# Shaping a helical minibinder against a diphthamide synthase domain

Target, a diphthamide synthase domain-containing protein: MKEKKKVFSSWSGGKDSSLACYKAMEDGFEVTHLLNLLSEDGKRERAHGTRPFLLQLQSEAMGIPIVHVNASWGEYESKFMHKVGELKREGVMGGIFGDIDLIEHREWVERVCNNLEIEPILPLWGLTPEDIVLEFIDAGFEAIVVATRIKQEWLGRKFDRSFIAELKKFDFHLSGESGEYHTFVTDGPIFKRRIKVSDFEQVYVNGTWFLDIKAGVLE

Starting minibinder, 89 residues: HKSSPETLAKDKKLFEEKKEQFEQAVEDLVELIEASAKQTKELLKDKKVTKEQFEVNMELQKYQIDDQMHKVMMTHEFFIKAAIKLAAN

In silico complex, binder last:
């Protein structure tokens, strides 16, 4: 009877971090914490610009505690490492990261995890962009588009095969790695309850359309 | 000792790629800053913009610029790393 290795999941609330978390659970890891990074003032999630209460809803929907790190740009690594050090004292021995194919990002993860003496876990590494989006959908995740630089009409769309077909008309990374679009996950195999979002507004800021979601409930 | 012609050519190509990515990230930051200043000025003049709408716009501008600053610093680090590797040939 082997105890599962306890890990945190680097958590942005989007499709890549969710799929990475799911794949690591399928590989036998025990995800004890979601680790999320916020702006220094704590108002916005750093990877997607979503409001932090939405990530708290995901934490509640999954039944996995979320911890937040507020950091300025210059203090990002040091504050991340400090928080992970605290998790290590709670028995965490590894971290899950949703990195796909940016070698420099992988090198950062490996260096930081080596310094912390924890295992870096990159379940999406080397998968094609198409593999990732299809595995996400086929695993039963539900998500909506919450930001895009391409078409305002994409805001609020379900992230499904119809949306993927529209993405393929454009010459960019299907997984949106350069910020062409962002997703917010509302349900999936790692969720115990579904999130229903409401009270949202479309906001244009410097070439990007955002779906600013101001309320949500667990169902 | 000098590296093989193949290693030198590979390291040169990587260096030029990372240099271009760094330069593009800097250009993108400048464009974003200019657009942000222009949009903020327009919002301040628009009497139909509510306080809440203005504050949300400012929050998202701050997010965008912070994200682009991250890209500038990361691409600069990658450029420096590639330059050091090339110099070792």
């Amino acid at each position: 009877m082997k105890e599962k290795k306890k890990v945190f999941s680097s958590w942005s609330g989007g499709k890549d971090s969710s799929l990475a978390c799911y794949k690591a659970m399928e590989d036998g890891f025990e995800v004890t914490h979601l680790l999320n990074l916020l702006s220094e003032d704590g108002k916005r999630e750093r990877a997607h610009g979503t409001r932090p209460f939405l990530l708290q809803l995901q934490s509640e929907a999954m039944g996995i505690p979320i911890v937040h790190v507020n950091a300025s740009w210059g203090e990002y690594e040091s504050k991340f490492m400090h928080k992970v050090g605290e998790l290590k004292r709670e028995g965490v021995m590894g971290g899950i990261f949703g990195d796909i194919d940016l070698i420099e990002h992988r090198e950062w993860v490996e260096r930081v995890c080596n310094n912390l003496e924890i295992e870096p876990i990159l379940p999406l590494w080397g998968l094609t962009p198409e593999d990732i989006v299809l595995e996400f959908i086929d695993a039963g995740f539900e998500a909506i588009v919450v930001a895009t630089r391409i078409k305002q009409e994409w805001l609020g769309r379900k992230f499904d095969r119809s949306f993927i077909a529209e993405l393929k008309k454009f010459d960019f990374h299907l997984s949106g790695e350069s910020g062409e679009y962002h997703t917010f996950v509302t349900d999936g195999p790692i969720f115990k309850r579904r999130i229903k979002v409401s009270d949202f507004e479309q906001v244009y800021v410097n070439g990007t359309w955002f779906l600013d979601i101001k309320a949500g409930v667990l169902e | 000792h000098k590296s093989s012609p193949e290693t030198l050519a590979k390291d040169k190509k990587l260096f030029e790629e990372k240099k271009e990515q760094f330069e593009q990230a800097v250009e993108d930051l400048v464009e974003l800053i200019e657009a942000s200043a222009k949009q903020t000025k327009e919002l301040l003049k628009d009497k139909k913009v509510t306080k809440e709408q203005f504050e949300v716009n400012m929050e998202l501008q701050k997010y965008q610029i912070d994200d682009q600053m991250h890209k500038v610093m990361m691409t600069h680090e990658f450029f420096i790393k590639a330059a050091i590797k090339l110099a070792a040939n």

The site includes a charged target loop from Ser39 to Arg51, a strand region bearing Val203, Val205, Phe210 and the turn residue Asn206, and helical patches at Trp73 and Glu104. The binder meets it with two helices, mainly the second, and all edits are to the binder. Every structure and binding change here is computed from modelled interfaces, and none is measured.

Round 1. The edits are L60F and I80T. Leu60, on helix 2, packs against target Arg44, Val203, Val205 and Phe210, while Ile80 has no lasting contact. In this variant, the predicted interaction is weakened. Phe60 keeps those partners and adds Gly49, but binder Lys62 loses its salt bridge to target Asp41. The larger ring may shift the helix, though its effect is not isolated.

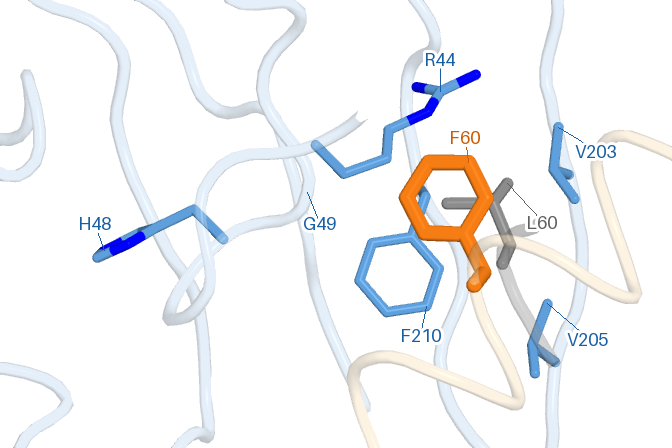
L60F beside target Arg44, Val203, Val205 and Phe210, with the old side chain gray, the new one orange and target residues blue. Here and below, any dashes link polar atoms that lie close in one sampled model; the text counts only contacts that most of the models share.

Round 2. Next come K18H, K71N and K81D. Lys18, on helix 1, forms a salt bridge with target Glu104, and the other two lysines make no regular contact. The computed verdict is affinity-neutral, so the starting design stays. His18 rests against Glu104 without the charge pair, which suggests that this bridge is dispensable.

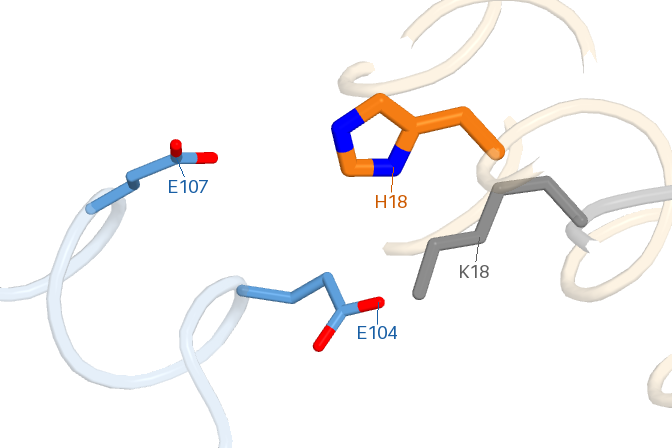
K18H with target Glu104 and Glu107.

Round 3. N57S and Y63W both alter helix 2. Asn57 hydrogen-bonds to the backbone of target Tyr204; Tyr63 lies against target Arg46, Gly49 and Phe210 and bonds to the Ala47 backbone. The pair is expected to leave affinity about intact and is not kept. Ser57 gives up its bond, while Trp63 spreads along the loop and finds backbone bonds at Glu45 and Arg46. Another aromatic ring apparently serves here.

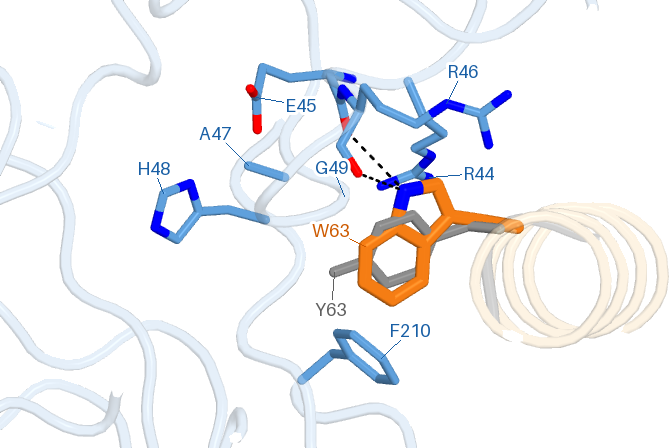
Y63W with the target loop from Arg44 to Gly49, and Phe210.

Round 4. K18Y replaces the lysine paired with target Glu104, and V56H replaces a helix 2 valine resting on target Val203. In short, the prediction is far worse. The model cannot place this binder reliably, so no contacts explain the result. Crowding by histidine is one possibility.

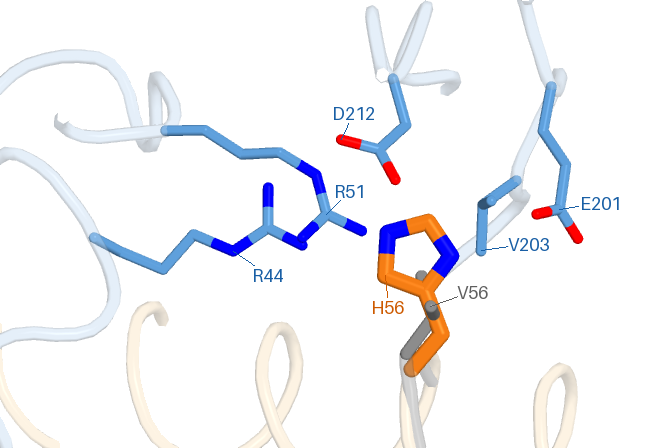
V56H among target Arg44, Arg51, Val203 and Asp212.

Round 5. Y63H changes the ring lying along the target loop, and M73I changes a methionine touching target Trp73. The variant and the running best are predicted to bind about equally, so neither edit is kept. His63 packs against target His48, Gly49 and Phe210, and Ile73 still meets Trp73. Preserved ring packing may matter more than the lost backbone bond.

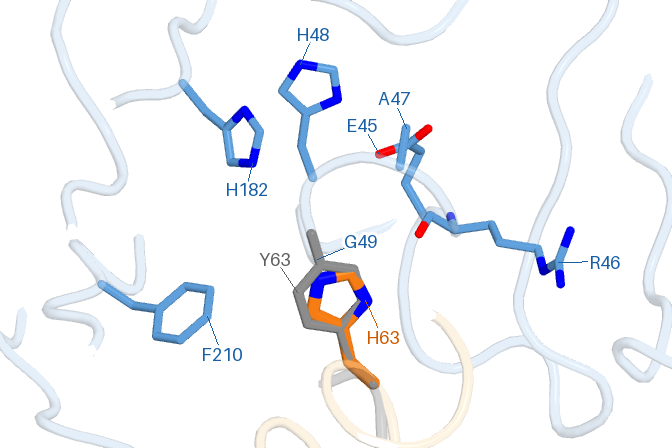
Y63H with target Arg46, His48, Gly49 and Phe210.

Round 6. The edits are Q39M and L60A. Gln39, on helix 1, bonds to the backbone of target Tyr204 and Asn206, and Leu60 covers the hydrophobic strand patch. The modelled interaction is greatly weakened. Met39 trades hydrogen bonds for packing on Tyr204 and Val205, while Ala60 reaches only Val205. An underfilled patch is a plausible cause, though either edit could contribute.

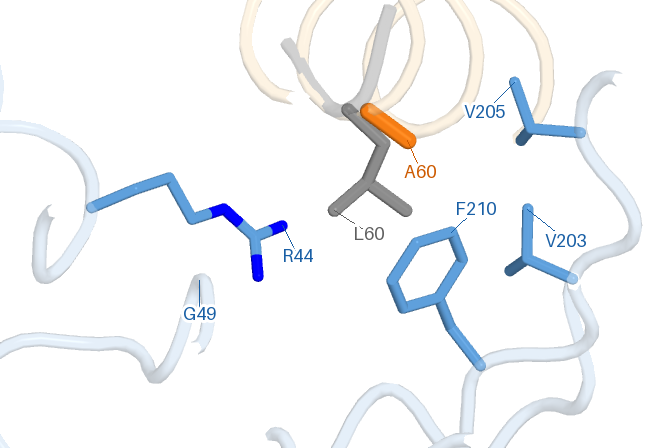
L60A with target Arg44, Val203, Val205 and Phe210.

Round 7. Q39N shortens that same glutamine, and F78W enlarges a helix 2 ring resting on target Glu104. The computed verdict is affinity-enhancing, and this becomes the running best. Asn39 only grazes target Asn206, while Trp78 covers Leu102 as well as Glu104. The broader nonpolar contact may explain the gain, but the two edits are not separated.

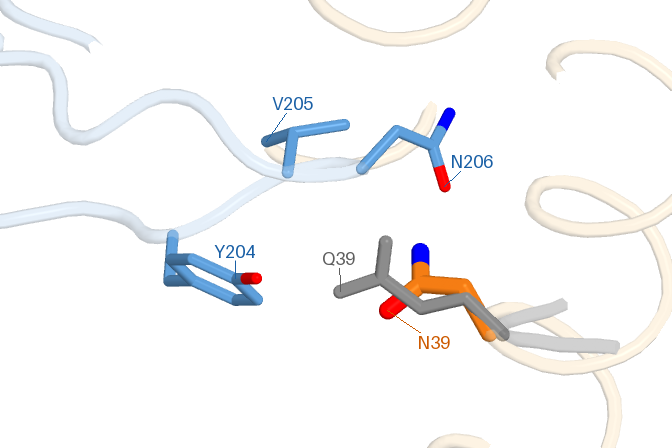
Q39N with target Tyr204, Val205 and Asn206.

Round 8. N39I replaces the asparagine grazing target Asn206. Q64K replaces a helix 2 glutamine that bonds to target Asn206 and the Val205 backbone, and packs on Val205 and Phe210. These edits are expected to lower affinity. Ile39 leans on target Tyr204, and Lys64 bonds to Thr208 in place of its old partners. An amide both donates and accepts hydrogen bonds, so it may suit this turn better than lysine, which only donates.

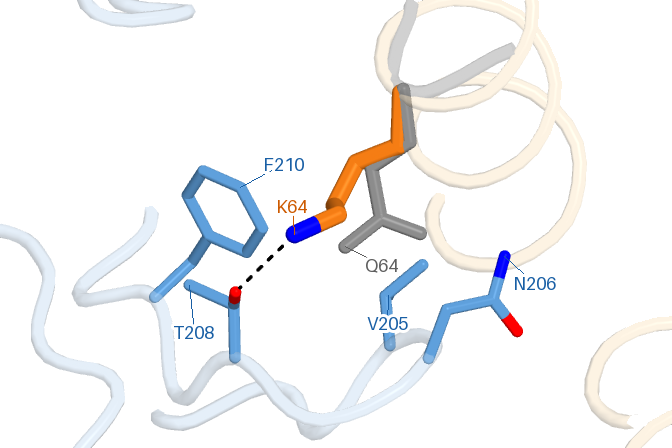
Q64K with target Val205, Asn206, Thr208 and Phe210.

Round 9. K18R changes the partner of target Glu104, and L60Y changes the leucine on the strand patch. In a word, the forecast is worse. Arg18 keeps the salt bridge, and Tyr60 adds a bond to target Arg44 and contact with Asp212. However, binder Tyr63 loses backbone bonds to target Arg46 and Gly49. As in round 1, a ring at 60 seems to unsettle its neighbours.

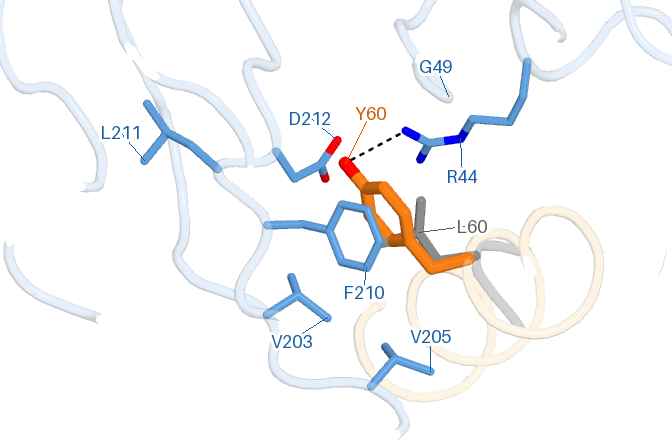
L60Y with target Arg44, Val203, Val205, Phe210 and Asp212.

Round 10. Q53E, N57F and E59G all lie on helix 2. Gln53 bonds to target Glu201, Asn57 bonds to the Tyr204 backbone, and Glu59 touches Lys43 and pairs with Arg44. Against the running best, predicted binding is about the same, so nothing carries forward. Glu53 now faces a like charge and Gly59 loses the bridge. Phe57 packs on target Val205, and binder Asn39 and Gln61 gain bonds to target Asn206, perhaps compensating.

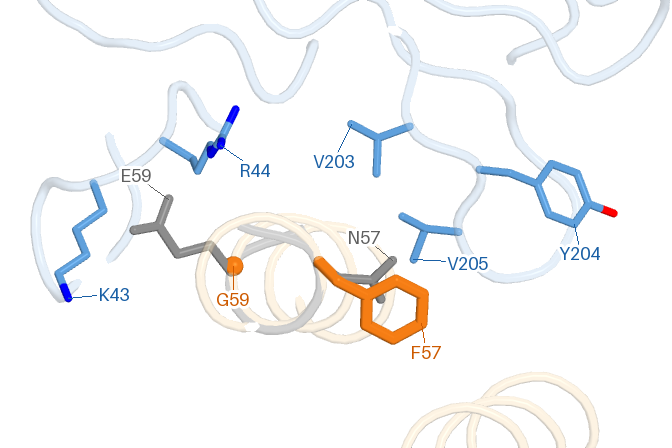
N57F and E59G with target Lys43, Arg44, Tyr204 and Val205.

Round 11. The edits are N57D and Y63D. Asn57 holds the target Tyr204 backbone, while Tyr63 packs on the target loop and Phe210 and bonds to the backbone from Arg46 to Gly49. The predicted interaction is sharply weakened. Both aspartates only brush the target. Since other replacements at 57 are tolerated, losing the ring at 63 is the likelier cause, although a charge at 57 may also cost.

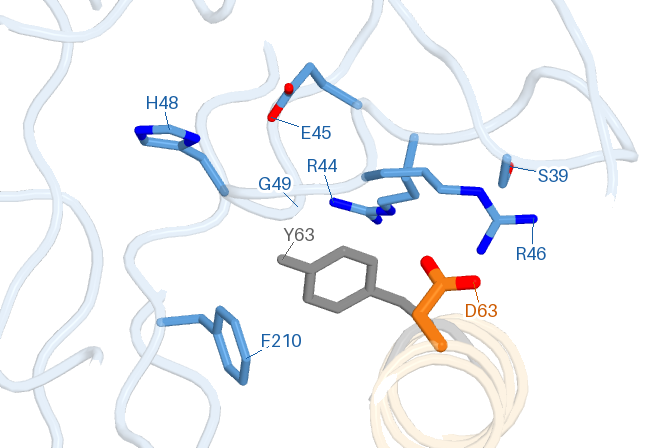
Y63D with target Ser39, Arg44, Arg46, Gly49 and Phe210.

Round 12. L32F, V56L and E59K come together. Leu32, on helix 1, packs on target Asn206; Val56 now lightly touches target Arg44, Arg51, Val203 and Asp212; Glu59 pairs with Arg44. The computed verdict is strongly affinity-reducing. Phe32 barely reaches Asn206, Leu56 meets Asp212, Lys59 loses contact, and binder Glu52 loses its bridge to target Lys214. Extra bulk at 56 and a positive charge near target Lys43 and Arg44 are both plausible causes.

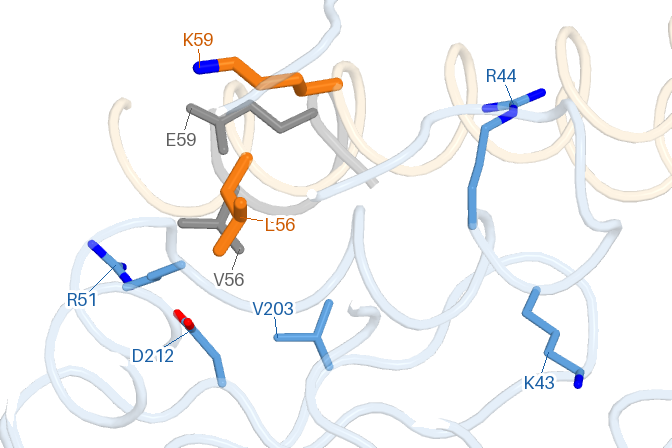
V56L and E59K with target Lys43, Arg44, Val203 and Asp212.

Round 13. S36A and Q53F replace residues hydrogen-bonded to target Asn206 and Glu201, respectively. The pair is expected to leave affinity roughly unchanged and is set aside. Ala36 skims Asn206, Phe53 lies against Glu201, and binder Gln61 gains a bond to Asn206. Neither original bond appears essential.

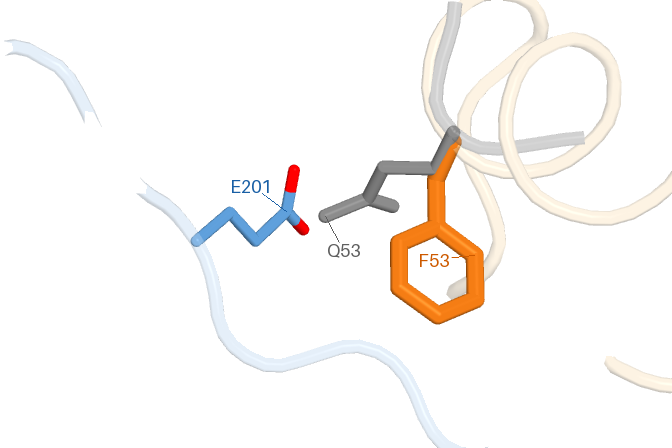
Q53F with target Glu201.

Round 14. M69K, I80T and K81R lie in the later part of helix 2. Met69 touches target Trp73, while Ile80 and Lys81 have no lasting contact. In a word, the prediction is better, and this variant becomes the running best. Lys69 and Thr80 make no regular contact, and Arg81 sits near the like-charged target Arg111, so these contacts do not explain the gain. Binder Gln61 now engages target Val205 and Asn206, hinting at an indirect effect.

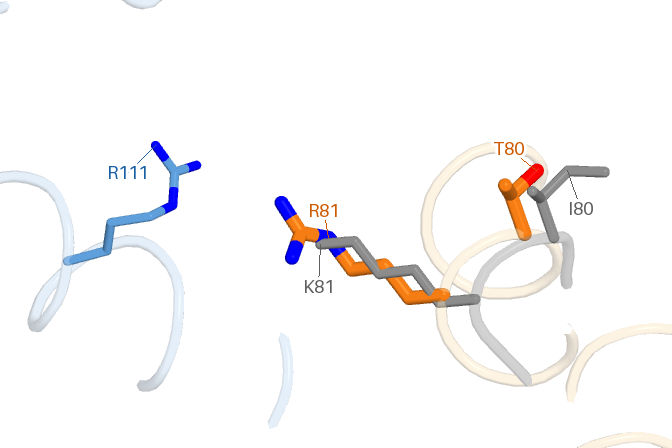
K81R and I80T with target Arg111.

Round 15. The edits are N39I and V56F. Asn39 grazes target Val205 and Asn206, and Val56 sits lightly among target Arg44, Arg51, Val203 and Asp212. The variant is predicted to bind far more weakly than the running best. Ile39 hardly meets Asn206. Phe56 packs on Arg44, Val203 and Asp212, but binder Leu60 and Tyr63 both lose contact with Arg44. As in rounds 4 and 12, a larger residue at 56 may wedge the surfaces apart.

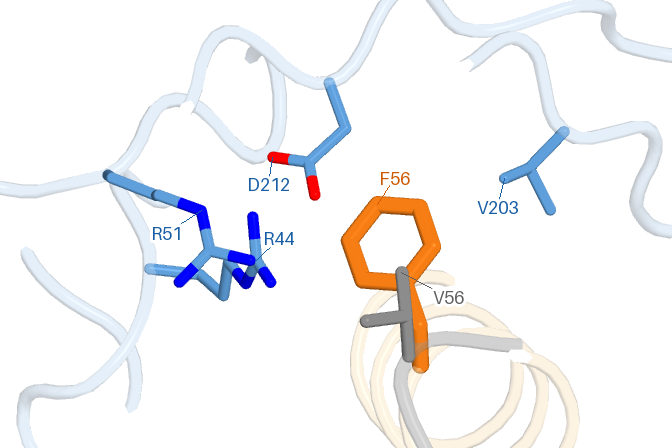
V56F with target Arg44, Arg51, Val203 and Asp212.

The best design overall comes from round 14. It carries Q39N, M69K, F78W, I80T and K81R, has a confidently modelled interface, and is predicted to bind better than the start.

Final sequence: HKSSPETLAKDKKLFEEKKEQFEQAVEDLVELIEASAKNTKELLKDKKVTKEQFEVNMELQKYQIDDQKHKVMMTHEWFTRAAIKLAAN

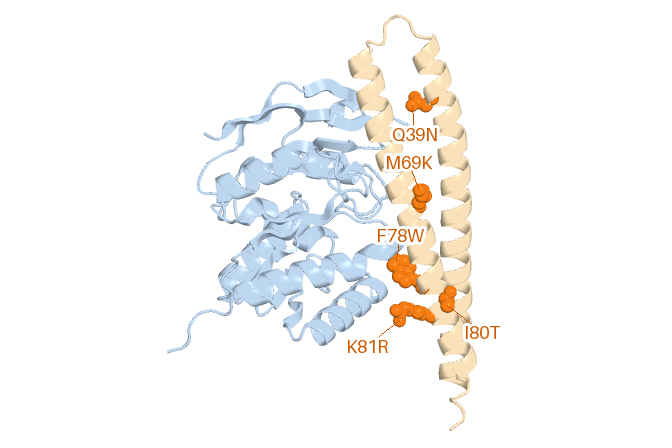
The final complex, with the target pale blue, the binder pale orange and side chains that differ from the start as orange spheres.

What does this target want? Every round combines edits, so the lessons are inferences. The predictions favor a core on binder helix 2: a small valine at 56, leucine at 60 over target Val203, Val205 and Phe210, an aromatic ring at 63 along the Arg44 to Gly49 loop, and glutamine at 64 beside Asn206. Asparagine at 39 and tryptophan at 78 are favored as a pair. The polar contacts from binder positions 18, 36, 53, 57 and 59 look individually replaceable, though not by every side chain.

The predictions disfavor added bulk at 56, alanine or a ring at 60, and aspartate at 63. Less certainly, they disfavor lysine at 59 or 64 and hydrophobic residues at 39. An edit that gains contacts can still lower predicted affinity, so check what its neighbours lose.